# Sequence changes in a minibinder against an SbtR-like C-terminal domain-containing protein

The target was the transcriptional regulator SbtR-like C-terminal domain-containing protein from Actinomycetota.

Target sequence: MENLSATVEDLLATQPPARALRTWFLRLADLIRIKHGLGDALNTATARDVIDATYAPVLGAIRRLLDAGEQAGELRPGLDESDVLLLMGCLWRVPAGTAGKAQADRLIDTVIHALRPA

Starting binder sequence: GLEELERKIEKQEAIIKAAENYLADLVADFLEAVKKLENAPGSEKAKKYQEAIDRYKDIWRQAEVILDLYFELDALIEEYEKELKKELAAN

Predicted starting complex, target first:
């Protein structure tokens, strides 16, 4: 989580903001899939409460990327980072393996397209 | 050469397997921390909550380590394929 947030500045230094956001979510999807095989045992309400509490750095990273995208004219203004994270919530349900990677890529591309200015 | 790259690939694969085994241990640690939180008296709930958070963060850190190890393996495989193609062209 902390390393994922630190990666944001590296991505923005090397890529336009909308592309940086896409790359960032692709890495998040890869990390989620690595953990996915450990998955169903983490499915209690208490475990979910603890997991949800760890999302603050993720929200901060998304906020930074959305701000950069707005400033560059690549993403629409007024986007809420918790809404974007909620839209990306489907990444937790993507299966492990090659089929899940392809599905995650398509889902990320779909959401990023929806975030572009009208 | 190819023999050295094969040894590096095998070593990297063993490192990845060990890292994945450790990830399973960290998941077990997280589940234990959650159980302790569920059973904690109210005066200890905040401390046990933070301990469970820390154990979940450990899982994410290890997932990042494993992802980087897979990137290193991919680079070794690419180098091996490049060297193999070069040696076949020379013969």
């Amino acid at each position: 989580m902390e390393n994922l947030s630190a990666t944001v500045e590296d991505l923005l230094a090397t890529q336009p903001p909308a592309r940086a956001l896409r790359t960032w979510f692709l890495r998040l999807a890869d990390l989620i899939r690595i953990k996915h095989g450990l998955g169903d045992a983490l499915n209690t309400a208490t475990a979910r409460d603890v997991i949800d509490a760890t999302y603050a750095p993720v929200l901060g990273a998304i906020r930074r990327l959305l701000d950069a995208g707005e400033q560059a004219g690549e993403l629409r203004p007024g986007l809420d980072e918790s809404d974007v994270l909620l839209l990306m919530g489907c990444l937790w349900r993507v299966p492990a393996g090659t089929a899940g990677k392809a599905q995650a890529d398509r889902l990320i591309d779909t959401v990023i397209h929806a975030l572009r200015p009208a | 050469g190819l023999e050295e790259l094969e040894r590096k690939i095998e070593k990297q694969e063993a490192i990845i397997k060990a890292a994945e085994n450790y990830l399973a241990d960290l998941v077990a640690d997280f589940l234990e921390a959650v159980k302790k939180l569920e059973n904690a008296p109210g005066s200890e709930k905040a401390k046990k909550y933070q301990e469970a958070i820390d154990r979940y963060k450990d899982i994410w850190r290890q997932a990042e380590v494993i992802l980087d190890l897979y990137f290193e393996l991919d680079a070794l495989i690419e180098e091996y394929e490049k060297e193999l193609k070069k040696e076949l062209a020379a013969n």

All structures and outcomes described here were predicted rather than measured, and real binding may differ.

## Glutamine in place of Ile59

Glutamine in place of Ile59, in the binder's second helix, was predicted to be severely damaging. The isoleucine had rested against target Lys35, whereas the variant could not be placed reliably on the target. A polar amide may have suited the lysine's hydrocarbon stem poorly. The starting design remained the parent sequence.

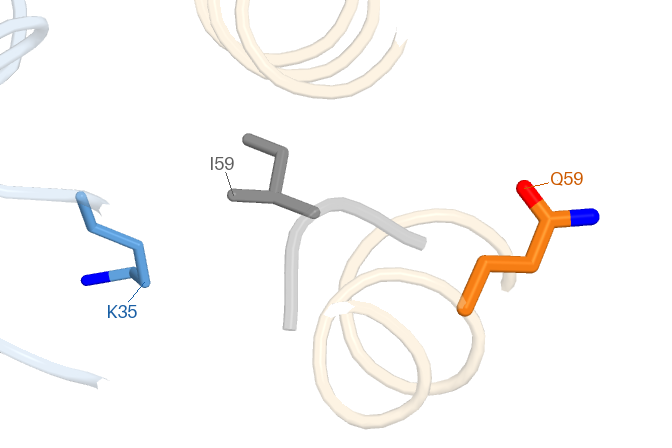
Glutamine (orange) in place of Ile59 (gray), overlaid on the parent pose, with target Lys35 in blue. Dashes in these pictures mark polar contacts in a single prediction; the discussion ignores those that don't recur across predictions.

## Methionine in place of Ile53

Methionine in place of Ile53, also in the second helix, was expected to give a weaker binder and was not kept. Ile53 had contacted target Val50, and the variant's binding mode was uncertain. A flexible chain may have supported this hydrophobic contact less well than a branched one.

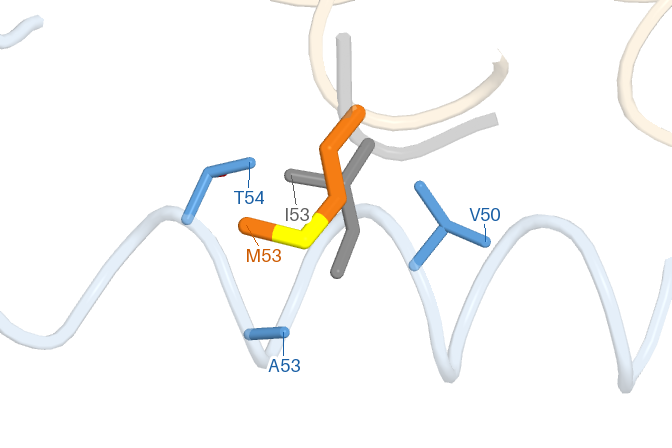
Methionine in place of Ile53, with target Val50, Ala53 and Thr54.

## Aspartate in place of Ile59

The predicted effect of aspartate in place of Ile59 was negative. Although a carboxylate could in principle pair with target Lys35, no dependable complex emerged. As with glutamine, losing nonpolar contact with the lysine was a plausible cause, and Ile59 stayed.

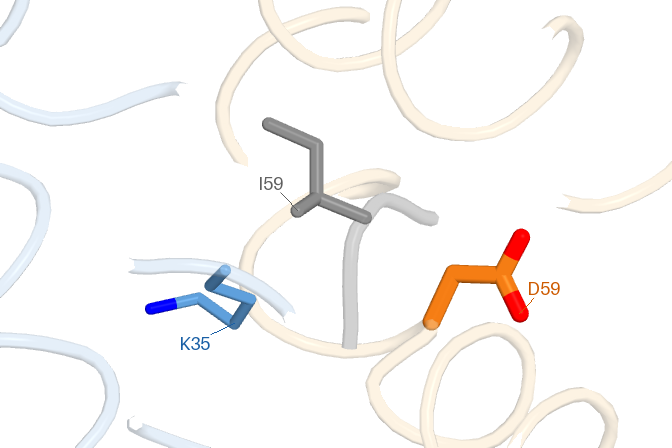
Aspartate in place of Ile59, overlaid on the parent pose, with target Lys35.

## Phenylalanine in place of Tyr56, proline in place of Leu67

Phenylalanine in place of Tyr56 with proline in place of Leu67 was predicted to be damaging. Tyr56 had hydrogen-bonded to target Lys35, and Leu67 had covered target Arg27, Asp30, Leu31 and Ile34. The variant lacked a clear orientation and was dropped. Either the missing hydroxyl or proline's disruption of the second helix could have been responsible.

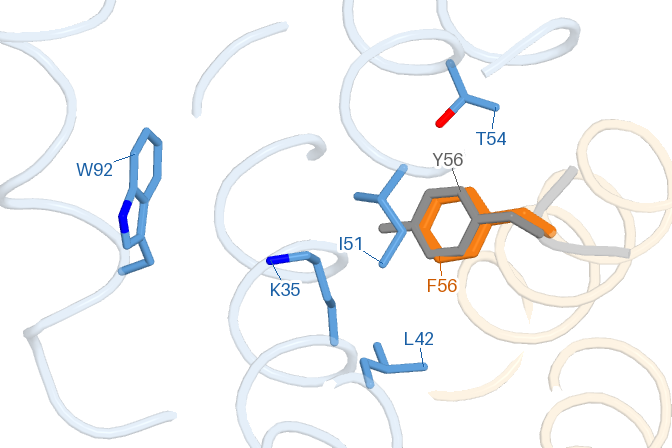
Phenylalanine in place of Tyr56, with target residues including Lys35, Ile51 and Thr54.

## Tryptophan in place of Ile53, aspartate in place of Glu64

Tryptophan in place of Ile53 with aspartate in place of Glu64 had a strongly negative predicted effect and was discarded. No reliable arrangement was found. The indole may have crowded target Val50, or the shorter acid may have missed Glu64's hydrogen bond to target Asn3.

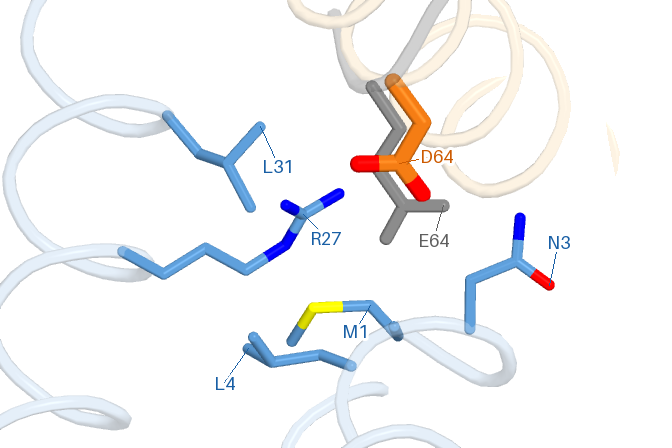
Aspartate in place of Glu64, overlaid on the parent pose, with target Asn3, Arg27 and Leu31.

## Leucine in place of Trp60, glutamine in place of Asp68

With leucine in place of Trp60 and glutamine in place of Asp68, the variant was expected to be a weaker binder and was set aside. Trp60 had spanned target Met1, Leu28, Leu31, Ile32 and Lys35, while Asp68 had formed a salt bridge with target Arg27. Placement became doubtful, perhaps through reduced packing, the lost charge or both.

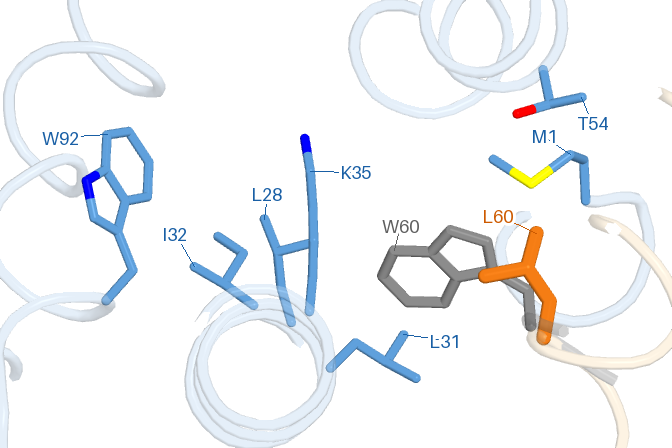
Leucine in place of Trp60, with target Met1, Leu28, Leu31, Ile32 and Lys35.

## Tryptophan in place of Phe30, valine in place of Ile59

Tryptophan in place of Phe30 with valine in place of Ile59 was predicted to be damaging, and neither was kept. Phe30, in the first helix, had sat among target Leu42, Ala47, Val50 and Ile51. The new complex was poorly defined; tryptophan may have overfilled this patch, or valine may have offered target Lys35 too little surface.

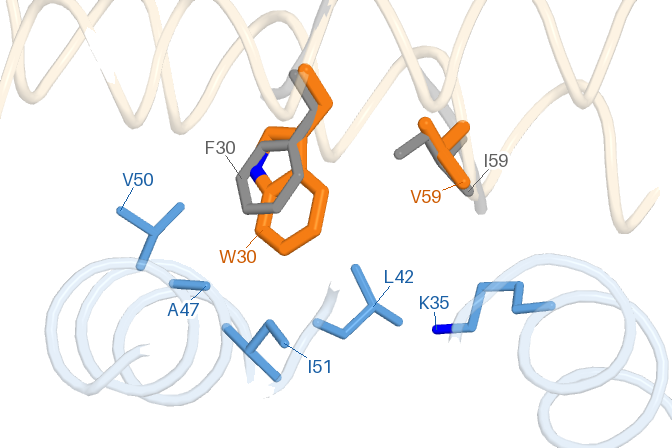
Tryptophan in place of Phe30 and valine in place of Ile59, with target Lys35, Leu42 and Ile51.

## Methionine in place of Leu23

Methionine in place of Leu23, in the first helix, was predicted to be tolerated. Leucine had lain against target Leu38, whereas methionine only grazed target Ile34, and binder Tyr56 stopped packing against target Lys35. These shifts brought no clear net effect, so the parent sequence was retained.

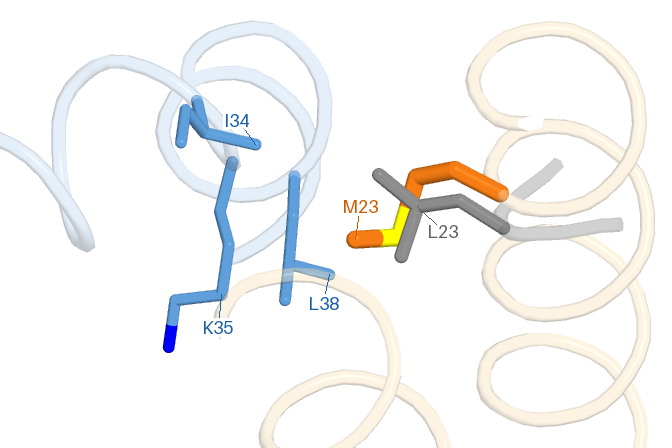
Methionine in place of Leu23, with target Ile34, Lys35 and Leu38.

## Leucine in place of Glu38

Leucine in place of Glu38 had a negative predicted effect and was not adopted. This first-helix glutamate had hydrogen-bonded to target Thr46. A leucine side chain cannot make that bond, which may explain why the variant found no convincing position.

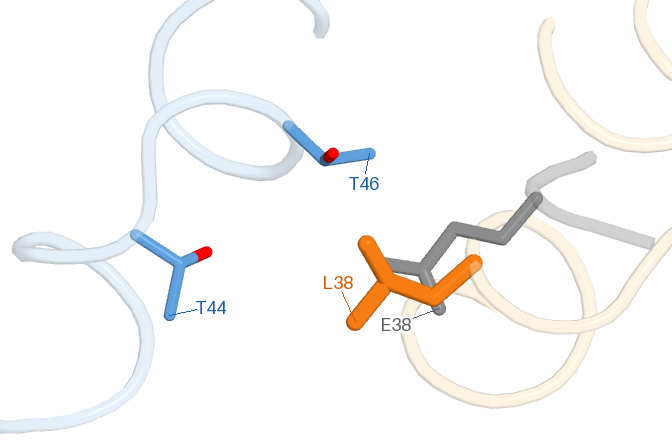
Leucine in place of Glu38, with target Thr44 and Thr46.

## Leucine in place of Ala63, lysine in place of Glu64

A weaker binder was expected from leucine in place of Ala63 with lysine in place of Glu64, and both were dropped. The binding geometry was unresolved. Leucine may have been too large where alanine had met target Lys35, while lysine reversed the charge of a residue that had hydrogen-bonded to target Asn3.

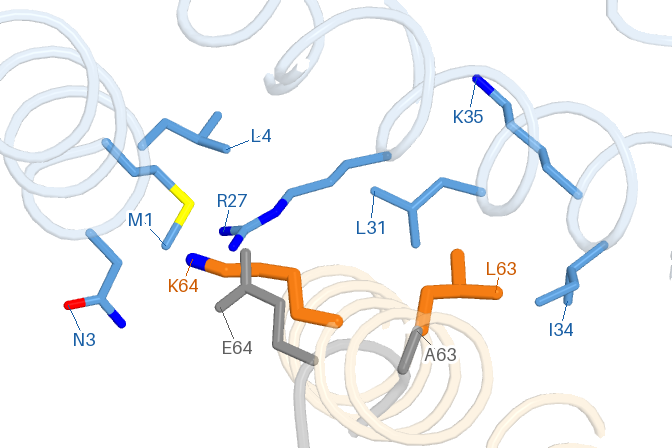
Leucine in place of Ala63 and lysine in place of Glu64, with target Asn3, Arg27 and Lys35.

## Tyrosine in place of Phe30

Tyrosine in place of Phe30 was predicted to be damaging. Adding only a hydroxyl left the complex uncertain, suggesting that the nonpolar patch around target Leu42 and Ile51 accommodated a polar group poorly. Phe30 stayed.

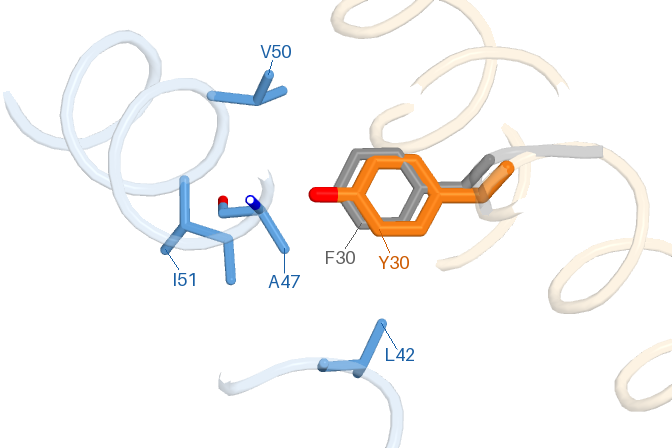
Tyrosine in place of Phe30, with target Leu42, Ala47, Val50 and Ile51.

## Tryptophan in place of Phe30, isoleucine in place of Tyr56

For tryptophan in place of Phe30 with isoleucine in place of Tyr56, the predicted effect was strongly negative. Both original rings had contacted target Ile51, and the variant, which lacked a trustworthy placement, was discarded. Altered packing or loss of the hydrogen bond to target Lys35 may have contributed.

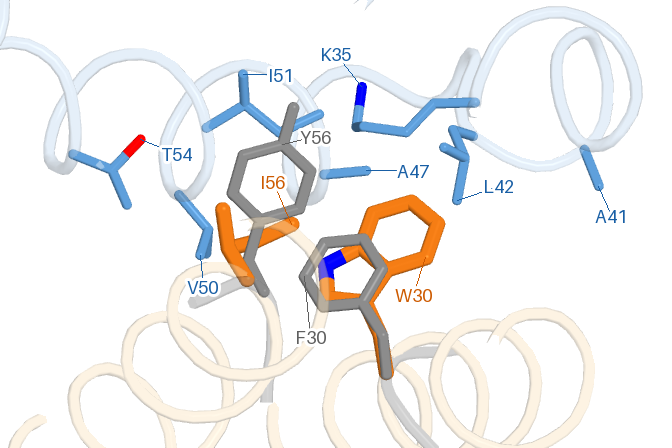
Tryptophan in place of Phe30 and isoleucine in place of Tyr56, overlaid on the parent pose, with target Lys35, Leu42 and Ile51.

## Asparagine in place of Glu38, arginine in place of Leu67

Asparagine in place of Glu38 with arginine in place of Leu67 was expected to give a much weaker binder and was not retained. No clear binding mode emerged. Asparagine may have fallen short of target Thr46, and arginine may have been unwelcome beside target Arg27 and the hydrophobic Leu31 and Ile34 of the target.

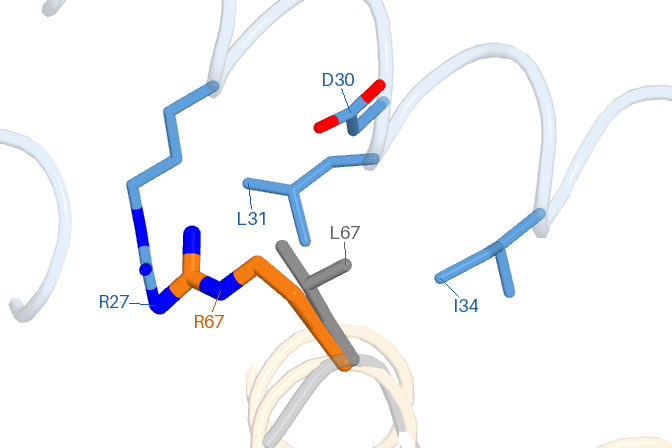
Arginine in place of Leu67, overlaid on the parent pose, with target Arg27, Asp30, Leu31 and Ile34.

## Tyrosine in place of Phe71

Tyrosine in place of Phe71, in the second helix, was predicted to be advantageous. Phenylalanine had brushed target Arg27, and tyrosine lightly touched target Asp30 as well. A hydroxyl may have suited this charged edge, although such faint contacts explained little. This variant became the parent sequence.

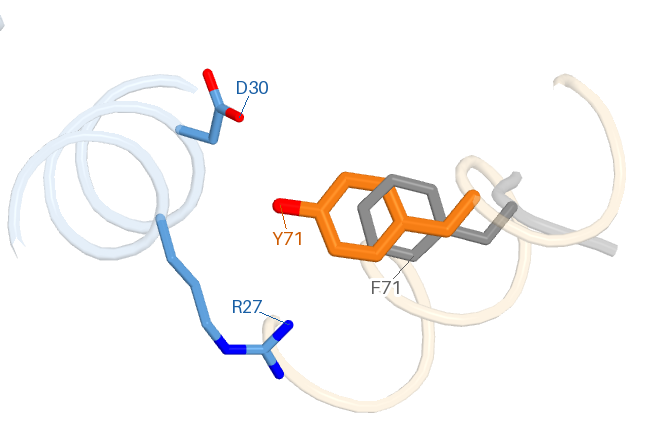
Tyrosine in place of Phe71, with target Arg27 and Asp30.

## Tyrosine in place of Leu31, tryptophan in place of Glu64

Tyrosine in place of binder Leu31 with tryptophan in place of Glu64 was predicted to be severely damaging and was dropped. Tyr31 engaged target Leu42 more fully, and Trp64 added target Leu4 and Thr7 to the glutamate's contacts. However, binder Ile53, Ala63 and Leu67 lost their packing with target Val50, Lys35 and Arg27, respectively. The larger rings may have gained local contact at the expense of overall fit.

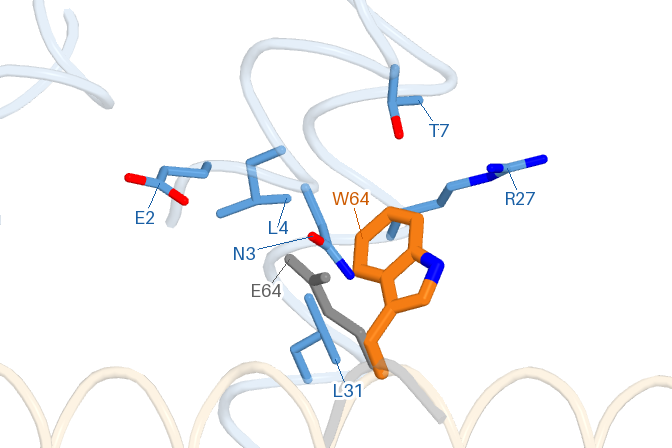
Tryptophan in place of Glu64, with target Asn3, Leu4, Thr7 and Leu31.

## Aspartate in place of Trp60, glutamate in place of Tyr70

Aspartate in place of Trp60 with glutamate in place of Tyr70 was expected to give a stronger binder. In the parent sequence, Trp60 had contacted target Leu4, Leu28 and Lys35; Asp60 met target Met1 and formed a salt bridge with Lys35. Glu70 grazed target Ile34, where Tyr70 had made no consistent contact. The charge pair may have outweighed the lost packing, but the changes were not tested separately. Both joined Tyr71 in the parent sequence.

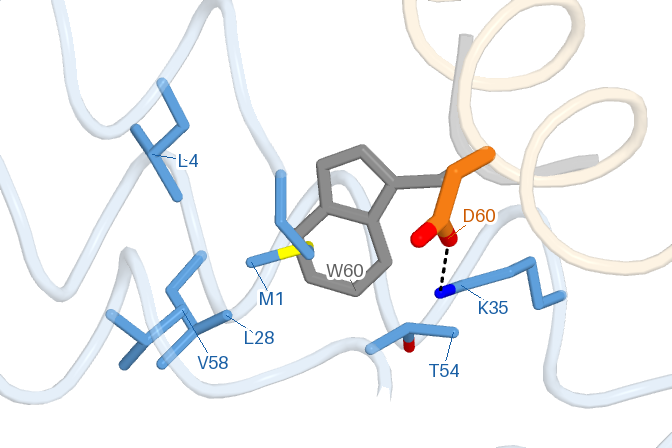
Aspartate in place of Trp60, with target Met1, Leu4, Leu28 and Lys35.

## Aspartate in place of Ala63

Aspartate in place of Ala63 had a strongly negative predicted effect. Alanine had fitted against target Lys35, and the variant could not be positioned with confidence. Despite the nearby positive charge, this site may have been too confined for a carboxylate, and Ala63 was kept.

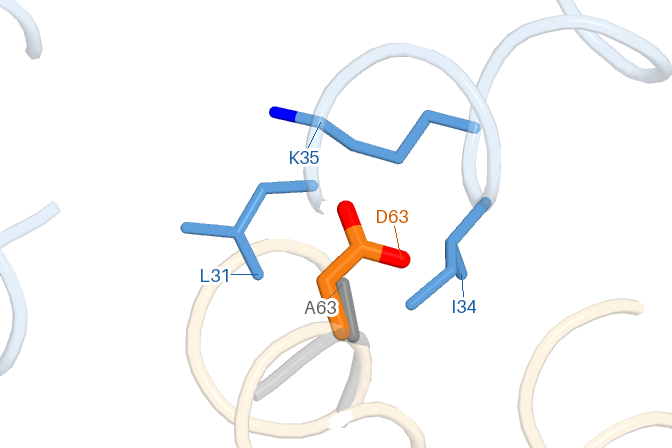
Aspartate in place of Ala63, overlaid on the parent pose, with target Leu31, Ile34 and Lys35.

## Phenylalanine in place of Asp60

Phenylalanine in place of Asp60 was predicted to be damaging. The ring contacted target Met1, Leu4, Leu31, Lys35 and Tyr55 but gave up the salt bridge to Lys35. Charge pairing therefore appeared more valuable here than broader packing, and Asp60 remained.

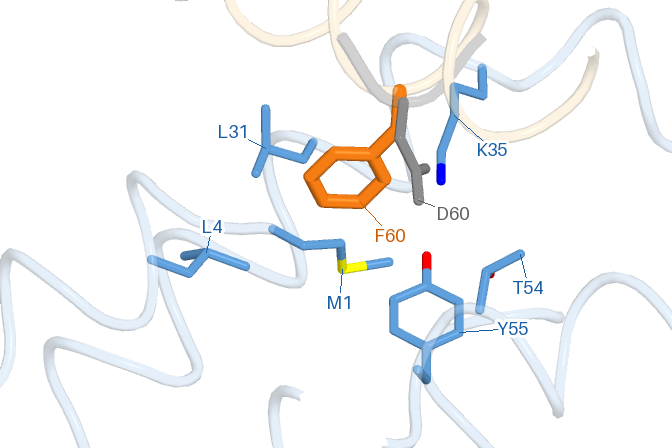
Phenylalanine in place of Asp60, with target Met1, Leu4, Leu31, Lys35 and Tyr55.

## Glutamine in place of Leu23

The predicted effect of glutamine in place of Leu23 was positive, and the change was carried forward. Both side chains lay against target Leu38, so the local contacts did not explain the gain.

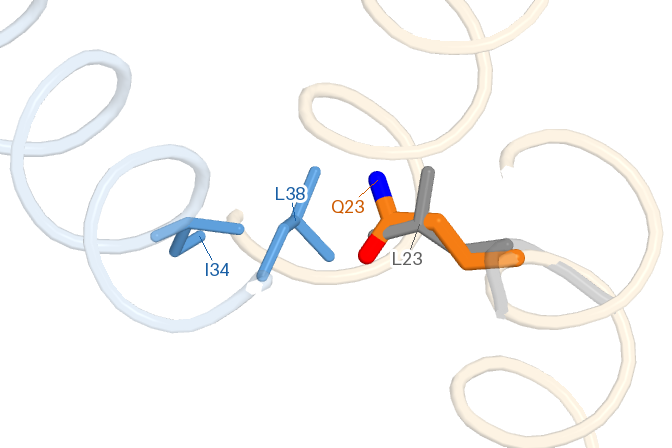
Glutamine in place of Leu23, with target Ile34 and Leu38.

## The resulting design and the target's preferences

The best design combined Gln23, Asp60, Glu70 and Tyr71 and was expected to be a much stronger binder than the starting design.

Final binder sequence: GLEELERKIEKQEAIIKAAENYQADLVADFLEAVKKLENAPGSEKAKKYQEAIDRYKDIDRQAEVILDLEYELDALIEEYEKELKKELAAN

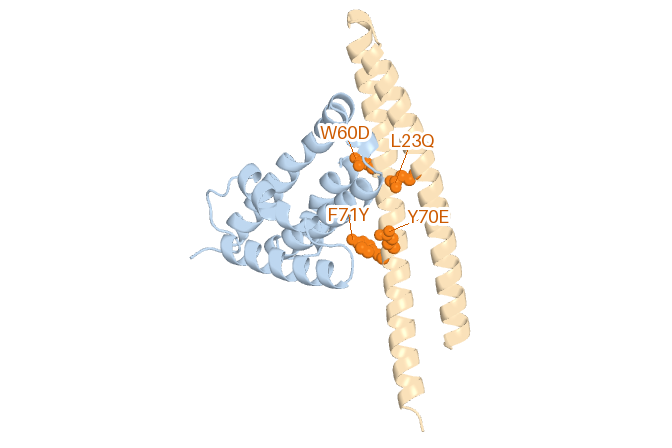
The final complex, with the target pale blue, the binder pale orange and the changed side chains as orange spheres.

In its confidently modelled interface, binder Lys57, Asp60 and Glu70 formed salt bridges with target Glu2, Lys35 and Arg33, respectively. Binder Glu64 and Asp68 paired with target Arg27, and Tyr71 hydrogen-bonded to target Asp30.

The predictions favored a hydrophobic core of binder Phe30, Ile53 and Tyr56 over target Leu42, Val50, Ile51 and Thr54, with nonpolar Ile59, small Ala63 and Leu67 along the second helix. Around these, they favored Glu38 facing target Thr46, glutamine at 23, tyrosine at 71, and acids facing the target's basic residues, notably at 60. They disfavored polar replacements at 59, a hydroxyl on Phe30, aspartate at 63 and phenylalanine at 60. Every variant altering 56, 64, 67 or 68 also fared worse, although always with a second change. Larger rings that added contacts while displacing a salt bridge or neighboring packing were predicted to be best avoided.